Researcher: An arginine on one of the target's helices sits among several charged side chains of the binder. The target is Protein C10 from Hyalella azteca, possibly just one domain of it, and the binder is a 64-residue minibinder.

The target sequence is: MAKPVKLTCAQAKECLTTVLDWVRDDAARDAGVAELVPPGSVEEAREAAGNDMVALMTRVYPIIATLTSAAIVPLGYPKDGSGVLQFERAVQSLLPQDAELARLHSELRSYYLPAVVFPPPHSTSPNP

The starting binder is: MTIEEILKELREYGDAEIEFYERKDGSAYVRVKREDRKRWRYVNLGKDFSLAALRAYAIFLILQ

The predicted pose of the binder on its target:
């Protein structure tokens, strides 16, 4: 049974800072990362998606997830899609204790989540 | 790719319970319960949803 990665606030901040640098600046990406996410890819995907939730999650999130995976695999996270989601859950558990981490986390999520809109909640909880 | 295959993939990668339901009027919703959360959360999909929309909303709920 694989043990969960024990993520510290310092490691989380380092990973998120790296990913944000890669997202913001094509030149910050090393050759391996640039091969996975070519120059201009993030900007093109965001431009195409606008503020549409489905488009953001379909076009932008996979790019951000790819960059995040590259940053977290050295910490022991799985290289498949589960690693990024495990990292997200770990970061979320740390947010109450580190305001800088919360700021970095919010900034990265702003690339693939719509600015305001969420469908109105259902008035009653659905049951199976 | 079917709804069931999408849900199976996302349950595995998200370590979460995910369910899709259709109501009598044909409208649908998806709900997610993450292992680290106590509550189900859900999003209405309406009657004319795409599989891409289903997947996007399920991932969105996993990320919340």
């Amino acid at each position: 049974m694989a043990k969960p990665v024990k993520l510290t606030c310092a490691q989380a901040k380092e990973c998120l800072t790296t990913v944000l640098d890669w997202v913001r600046d094509d030149a910050a990406r090393d050759a391996g990362v640039a091969e996975l996410v070519p120059p201009g890819s993030v900007e093109e995907a965001r431009e195409a998606a606008g503020n549409d939730m489905v488009a953001l999650m379909t076009r932008v999130y996979p790019i951000i997830a790819t960059l995040t995976s590259a940053a977290i695999v050295p910490l022991g996270y799985p290289k498949d899609g589960s690693g990024v989601l495990q990292f997200e859950r770990a970061v979320q558990s740390l947010l109450p204790q580190d305001a800088e981490l919360a700021r970095l986390h919010s900034e990265l999520r702003s690339y693939y989540l719509p600015a305001v809109v969420f469908p109105p909640p259902h008035s009653t909880s659905p049951n199976p | 790719m079917t709804i069931e295959e999408i849900l199976k993939e996302l349950r595995e990668y998200g370590d979460a319970e995910i369910e899709f339901y259709e109501r009598k009027d044909g409208s649908a919703y998806v709900r997610v319960k993450r292992e680290d959360r106590k509550r189900w959360r859900y999003v209405n999909l309406g009657k004319d949803f795409s599989l891409a929309a289903l997947r996007a909303y399920a991932i969105f709920l996993i990320l919340q």

How do they meet?

Modeller: That arginine is the target's Arg89, which forms salt bridges with binder Asp15, Glu35 and Asp36. The binder's second helix lies against a largely hydrophobic surface that includes the target's Met53, Val54, Met57 and Tyr61. All the structures and binding effects discussed here are computed predictions, with no laboratory measurement behind them.

Researcher: Take the swap N44Q. Binder Asn44, on the third strand, has no steady contact with the target. What does a longer amide do?

Modeller: The modelled interface is essentially unchanged, so the starting sequence remains the working design. Gln44 finds no lasting partner either, which probably explains the indifference, although a few contacts shift elsewhere.

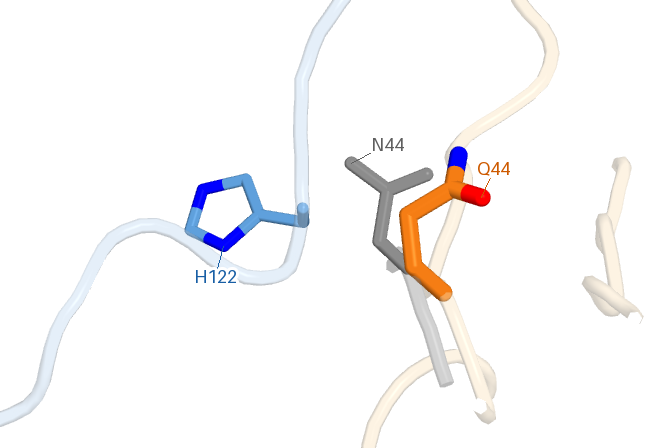
The N44Q swap near target His122, with the old side chain in gray, the new one in orange and target residues in blue. Here and below, any dashes link polar atoms that lie close in one sampled model; the discussion ignores those that don't recur across predictions.

Researcher: What about L63V? Binder Leu63, at the end of the second helix, packs against target Met57 and Tyr61, and its backbone hydrogen-bonds to target Gln92 and Arg109.

Modeller: That is a predicted loss, and the variant has no reliable placement on the target. Valine is shorter and branches close to the backbone, so it may reach less far and suit the helix less well.

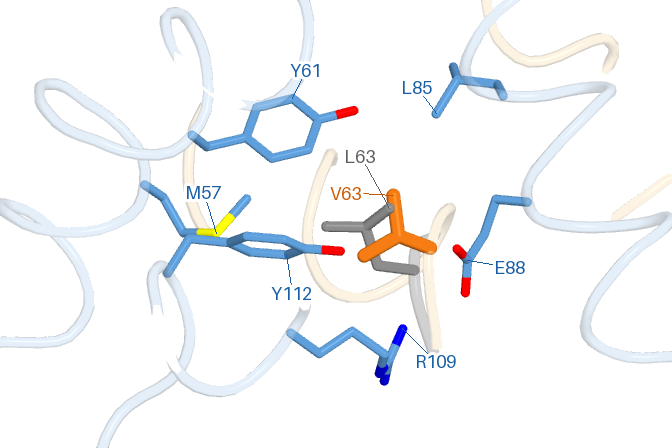
L63V with target Met57, Tyr61, Leu85, Glu88, Arg109 and Tyr112.

Researcher: And Y42E+L63K? That replaces the same leucine along with binder Tyr42, which rests on target His122 and Pro126.

Modeller: The modelled interface deteriorates sharply, and the binder's position becomes uncertain. Both swaps put a charge where a large neutral side chain was packing. Either could be costly, and this variant cannot separate them.

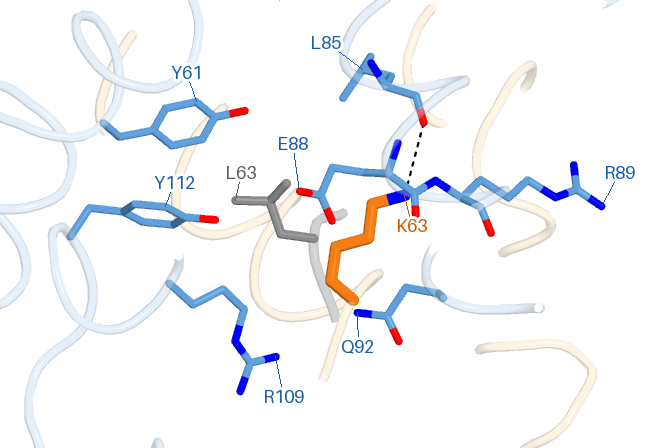
L63K among target Tyr61, Leu85, Glu88, Arg89, Gln92, Arg109 and Tyr112.

Researcher: Binder Arg37, in a loop, hydrogen-bonds to target Gln92. How does R37E fare?

Modeller: The prediction is a loss, again without a trustworthy pose. Glutamate is shorter than arginine and cannot donate a hydrogen bond, so it plausibly fails to maintain that link.

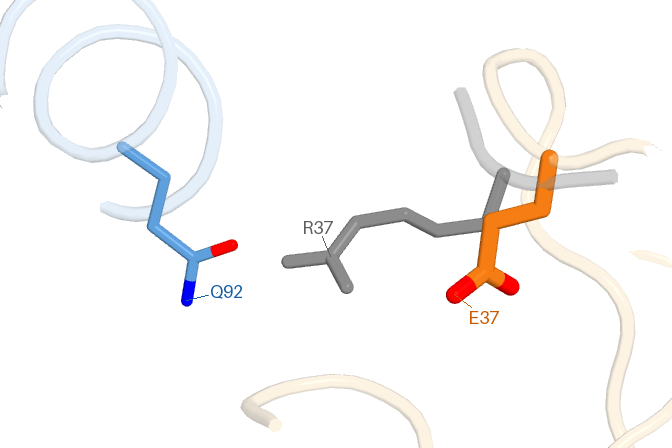
R37E beside target Gln92.

Researcher: In the first helix, binder Tyr13 lies against target Gly81. What happens with Y13E?

Modeller: The modelled interface improves greatly, and this becomes the working design. Glu13 still rests on Gly81, while binder Tyr57 picks up target Val54 and binder Leu63 picks up target Glu88. Those contacts alone do not explain so large a change. One possibility is that an acid suits the start of the target helix here, where backbone amides can favor a negative charge.

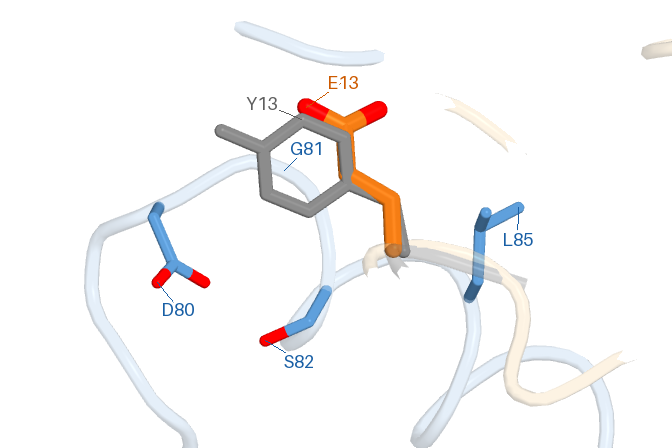
Y13E with target Asp80, Gly81, Ser82 and Leu85.

Researcher: Binder Phe60, on the second helix, now packs against target Met53, Leu113 and Phe118. What does F60D do?

Modeller: It brings a predicted loss. Asp60 keeps Met53 but gives up Leu113 and Phe118, and a salt bridge from binder Asp36 to target Arg89 does not make up for it. A small charged group is probably a poor substitute for a ring among these greasy side chains.

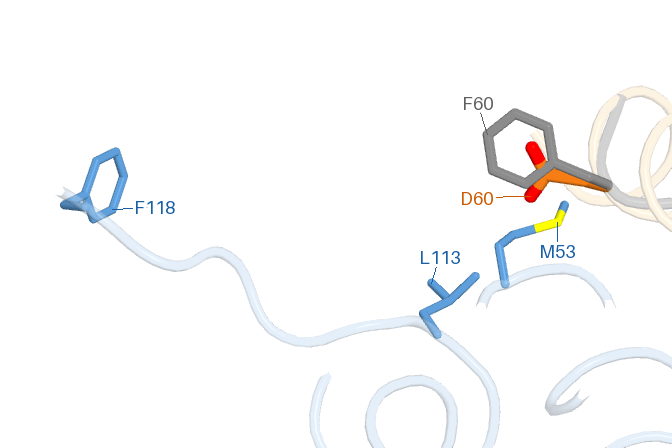
F60D with target Met53, Leu113 and Phe118.

Researcher: Suppose the same phenylalanine gets a neutral replacement, F60N?

Modeller: Here too the modelled interface deteriorates. Asn60 only grazes target Met53, Met57 and Leu113. Since the neutral and charged replacements both suffer, the missing hydrophobic bulk is a likelier cause than charge alone.

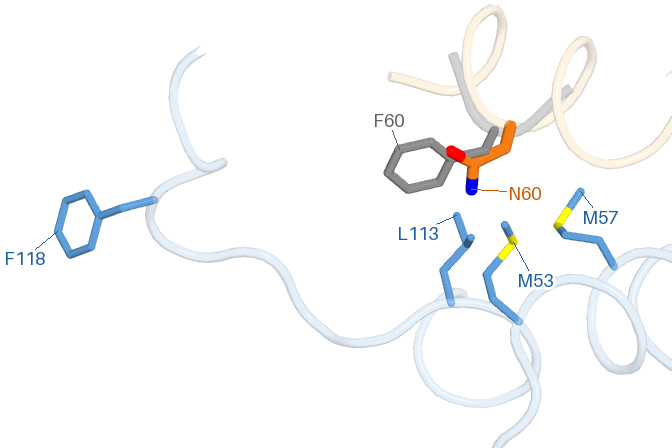
F60N with target Met53, Met57, Leu113 and Phe118.

Researcher: Consider R34V+A53V. Binder Arg34 lies along target Arg89 and hydrogen-bonds to target Gln92, while binder Ala53 sits against target Val54.

Modeller: The pair gives a large predicted loss. Val34 still touches Arg89 but cannot make the hydrogen bond, and binder Val53 still meets Val54. The lost bond could matter, as could crowding where the alanine was, but their shares are unknown.

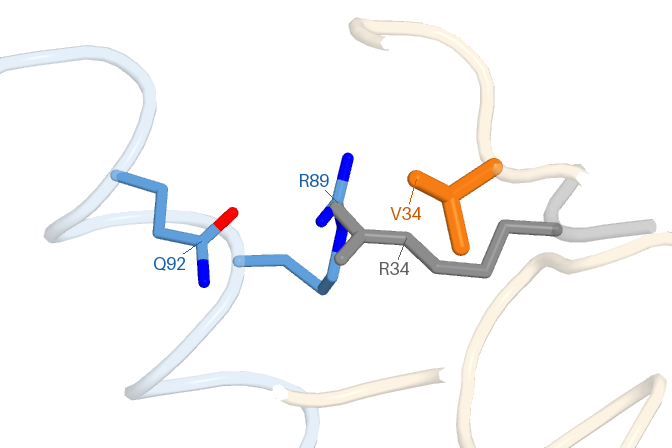
R34V beside target Arg89 and Gln92.

Researcher: How about R39E+A52L? Binder Arg39 brushes target Ser123, and binder Ala52 makes only glancing contact with target Val54 and Thr58.

Modeller: The modelled interface holds about level, and neither swap is kept. Glu39 has no steady partner, Leu52 remains in light contact with the same residues, and binder Tyr42 settles against Ser123. Both swapped positions seem too peripheral to matter much.

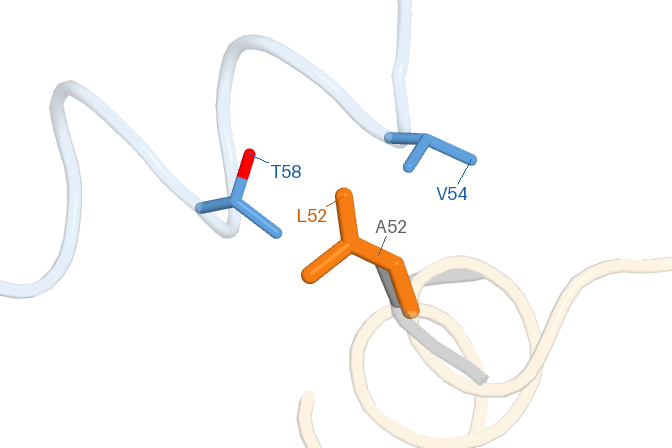
A52L near target Val54 and Thr58.

Researcher: Then V43E+Y57K. Binder Val43, on the third strand, has no consistent target contact, and binder Tyr57 packs against target Met53 and Val54.

Modeller: This is a predicted gain, and both swaps join Y13E in the working design. Lys57 keeps the tyrosine's partners, presumably through the hydrocarbon part of its side chain, and Glu43 just reaches target Met53. The new opposite charges might also steady each other, but the contacts do not establish that, and neither swap can take the credit alone.

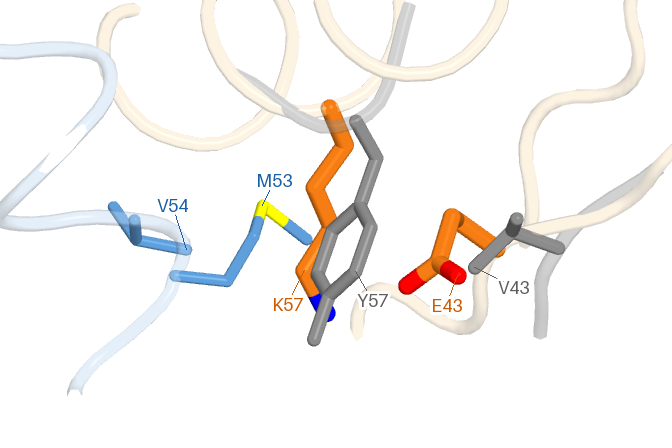
V43E+Y57K with target Met53 and Val54.

Researcher: Binder Ala56, in the second helix, sits against target Val54. What comes of A56Q?

Modeller: The modelled interface deteriorates severely. Gln56 meets target Met57 and Thr58 instead of Val54. The helix probably lies so close here that a long polar side chain disturbs its seating, even while finding new neighbours.

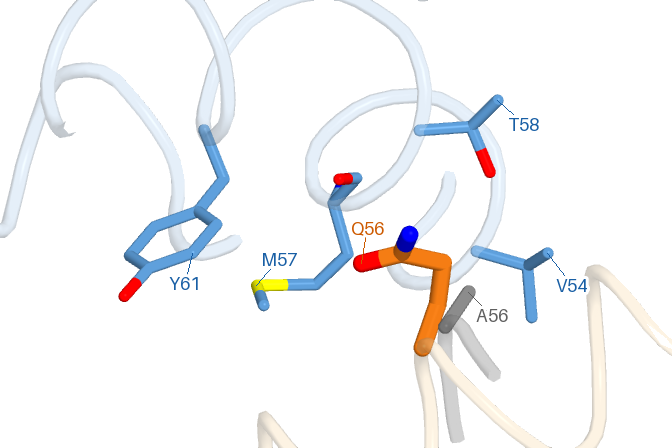
A56Q with target Val54, Met57, Thr58 and Tyr61.

Researcher: What of the charge reversals D36K+K57E? Binder Asp36 rests on target Arg89, and binder Lys57 on target Met53 and Val54.

Modeller: The predicted loss is large, with no dependable pose left. Lys36 would bring a positive charge toward Arg89, and Glu57 would put an acid on a hydrophobic patch that binder Glu43 also touches. Either or both may be responsible.

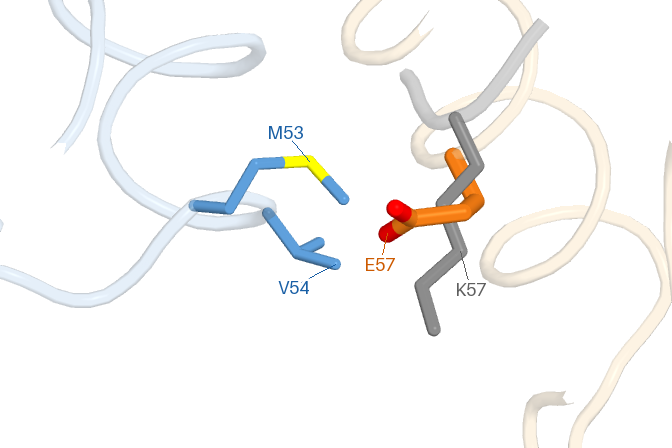
K57E, with the variant laid onto the earlier design's pose, beside target Met53 and Val54.

Researcher: Try E13P+D36L. Binder Glu13 currently contacts target Gly81 and Ser82, and binder Asp36 lies against target Arg89.

Modeller: A steep predicted loss follows. Pro13 retains only Ser82, Leu36 hardly reaches Arg89, and the backbone hydrogen bond from binder Gly14 to Arg89 disappears. Binder Phe60 also loses touch with target Met57. Proline may distort the end of the first helix, though removing these acids could hurt in itself.

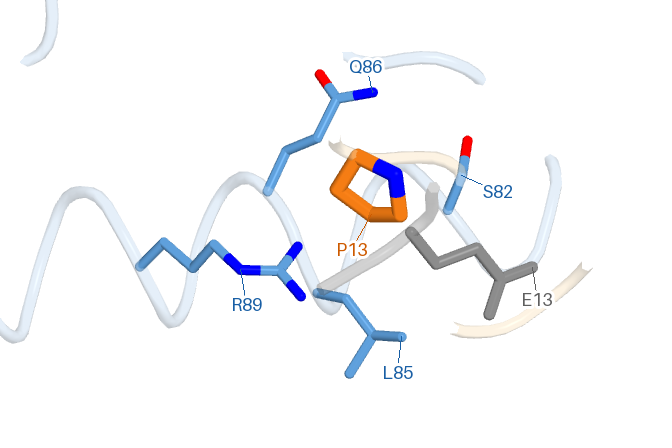
E13P, with the old binder laid onto the new pose, near target Ser82, Leu85, Gln86 and Arg89.

Researcher: What does A53Y do by itself, replacing the binder alanine that sits against target Val54?

Modeller: The modelled interface deteriorates markedly. Tyr53 still packs on Val54, so the contacts show no obvious cause. I infer that there is little room here, which would also fit the earlier variant with valine at this position.

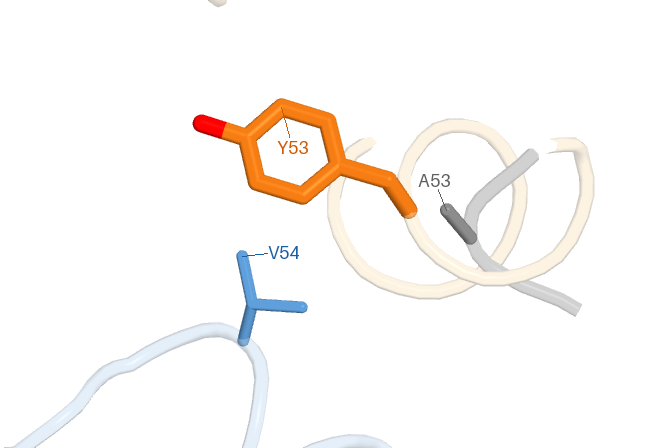
A53Y against target Val54.

Researcher: Binder Glu35, in the loop, by now only skims target Arg89. How does E35P come out?

Modeller: The modelled interface improves, and Pro35 enters the working design. It touches Arg89 just as lightly, so no new contact accounts for the gain. Proline restricts the backbone and may hold the loop in a shape that presents binder Arg34 and Arg37 well.

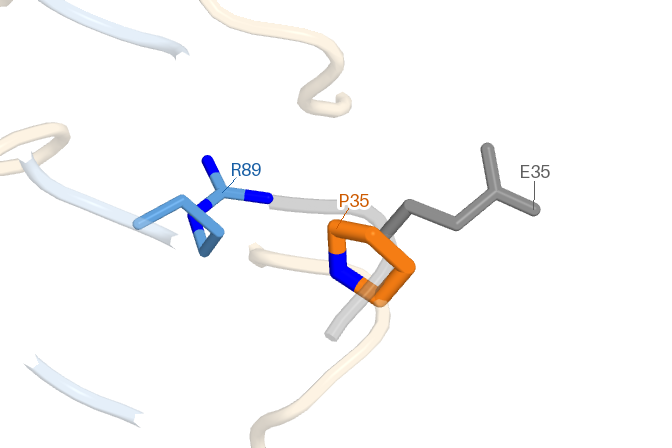
E35P near target Arg89.

Researcher: And E43D+K57F? Binder Glu43 now packs against target Met53, and binder Lys57 against target Met53 and Val54.

Modeller: They produce a heavy predicted loss. The shorter Asp43 loses its contact, while Phe57 keeps both of the lysine's partners. Binder Asp15 gains a salt bridge and a backbone hydrogen bond to target Arg89, without rescuing the variant. The long, flexible glutamate and lysine may work best together, but the swaps are not separated.

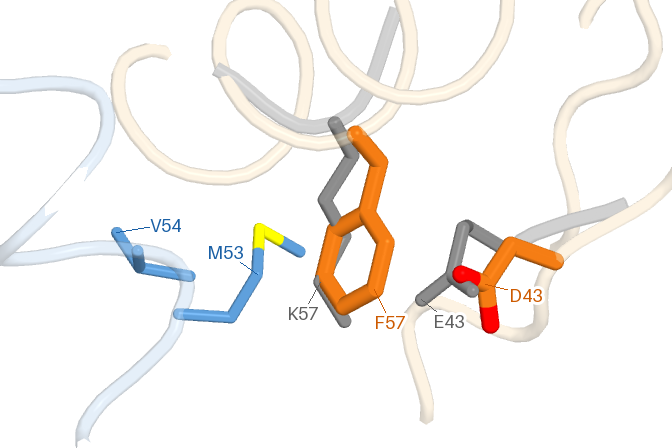
E43D+K57F with target Met53 and Val54.

Researcher: Binder Arg34 hydrogen-bonds to target Gln92 and packs against target Arg89, close to a like charge. What is the effect of R34L?

Modeller: The modelled interface deteriorates badly. Leu34 scarcely touches Arg89 and offers Gln92 no hydrogen bond. Arginine's reach and polar tip apparently outweigh any repulsion, and arginines can stack against each other. Valine at this position lacked the same hydrogen bond.

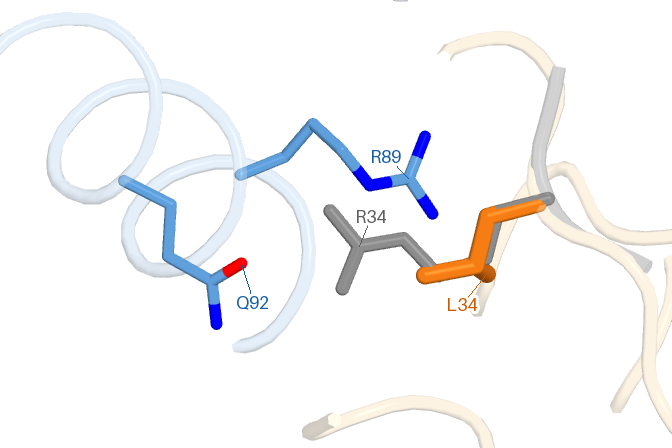
R34L beside target Arg89 and Gln92.

Researcher: Binder Ala52 is in slight contact with target Thr58. What about A52R?

Modeller: There is no appreciable predicted change, so the alanine stays. Arg52 packs more fully against Thr58, to no evident benefit. As with leucine here, a larger side chain seems to find room at the rim.

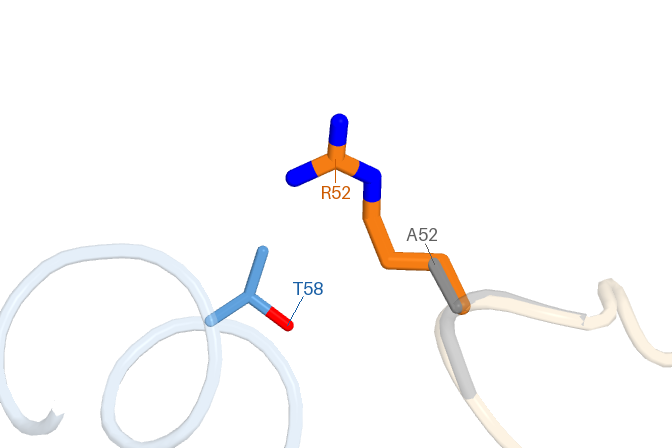
A52R beside target Thr58.

Researcher: How does F20V+N44D fare? Neither binder Phe20, on the first strand, nor binder Asn44 contacts the target consistently.

Modeller: The modelled interface stays much the same, and the swaps are not adopted. Neither new residue engages the target, which likely explains it. Elsewhere, binder Asp15 and Asp36 gain contacts with target Arg89, while binder Ala53 loses target Val54.

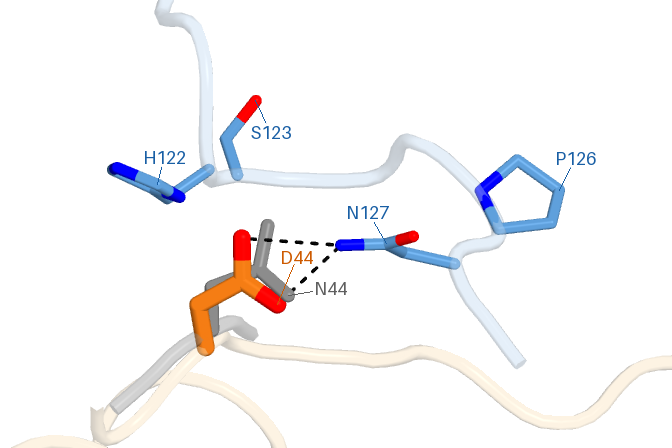
N44D near target His122, Ser123, Pro126 and Asn127.

Researcher: Which design comes out best overall?

Modeller: The one carrying Y13E+E35P+V43E+Y57K. It shows a large predicted gain over the start, and its interface is modelled with confidence.

Its sequence is: MTIEEILKELREEGDAEIEFYERKDGSAYVRVKRPDRKRWRYENLGKDFSLAALRAKAIFLILQ

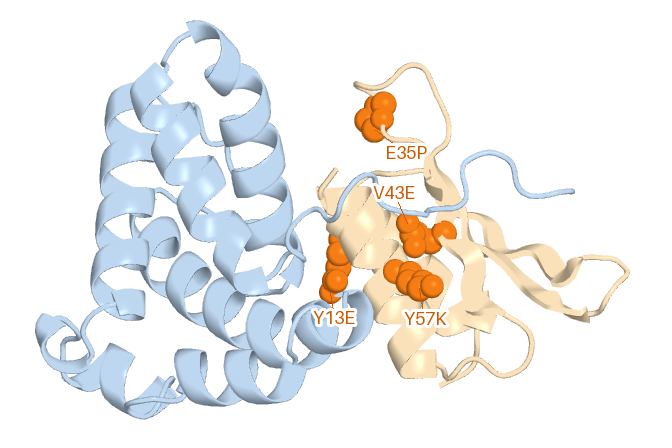
The whole final complex, with the target in pale blue, the binder in pale orange and side chains that differ from the start as orange spheres.

Researcher: So what does this target want from a binder?

Modeller: The predictions favor a closely seated helix with large hydrophobic side chains at binder positions 60 and 63: phenylalanine against target Met53 and Leu113, and leucine against target Met57 and Tyr61, with its backbone bonded to target Gln92 and Arg109. Binder Ile59 and Ile62 add packing on target Met57, Tyr61 and Leu85, though no variant probes them. Binder positions 53 and 56, facing target Val54, do best as alanine, and binder Glu43 and Lys57 are favored as a pair beside target Met53.

On the polar side, the predictions favor binder Glu13 against target Gly81 and Ser82, the backbone of binder Gly14 bonded to target Arg89, and binder Arg34 and Arg37 reaching target Gln92, with proline at position 35 in their loop. Binder Asp36 is prudent to keep, although it is only ever changed alongside another residue. Binder positions 20, 39, 44 and 52 tolerate the swaps tried.

The predictions argue against shrinking the hydrophobic anchors or making them polar, enlarging the alanines that face target Val54, and replacing the arginines that reach target Gln92. Extra salt bridges to target Arg89 are not enough by themselves to give a predicted gain.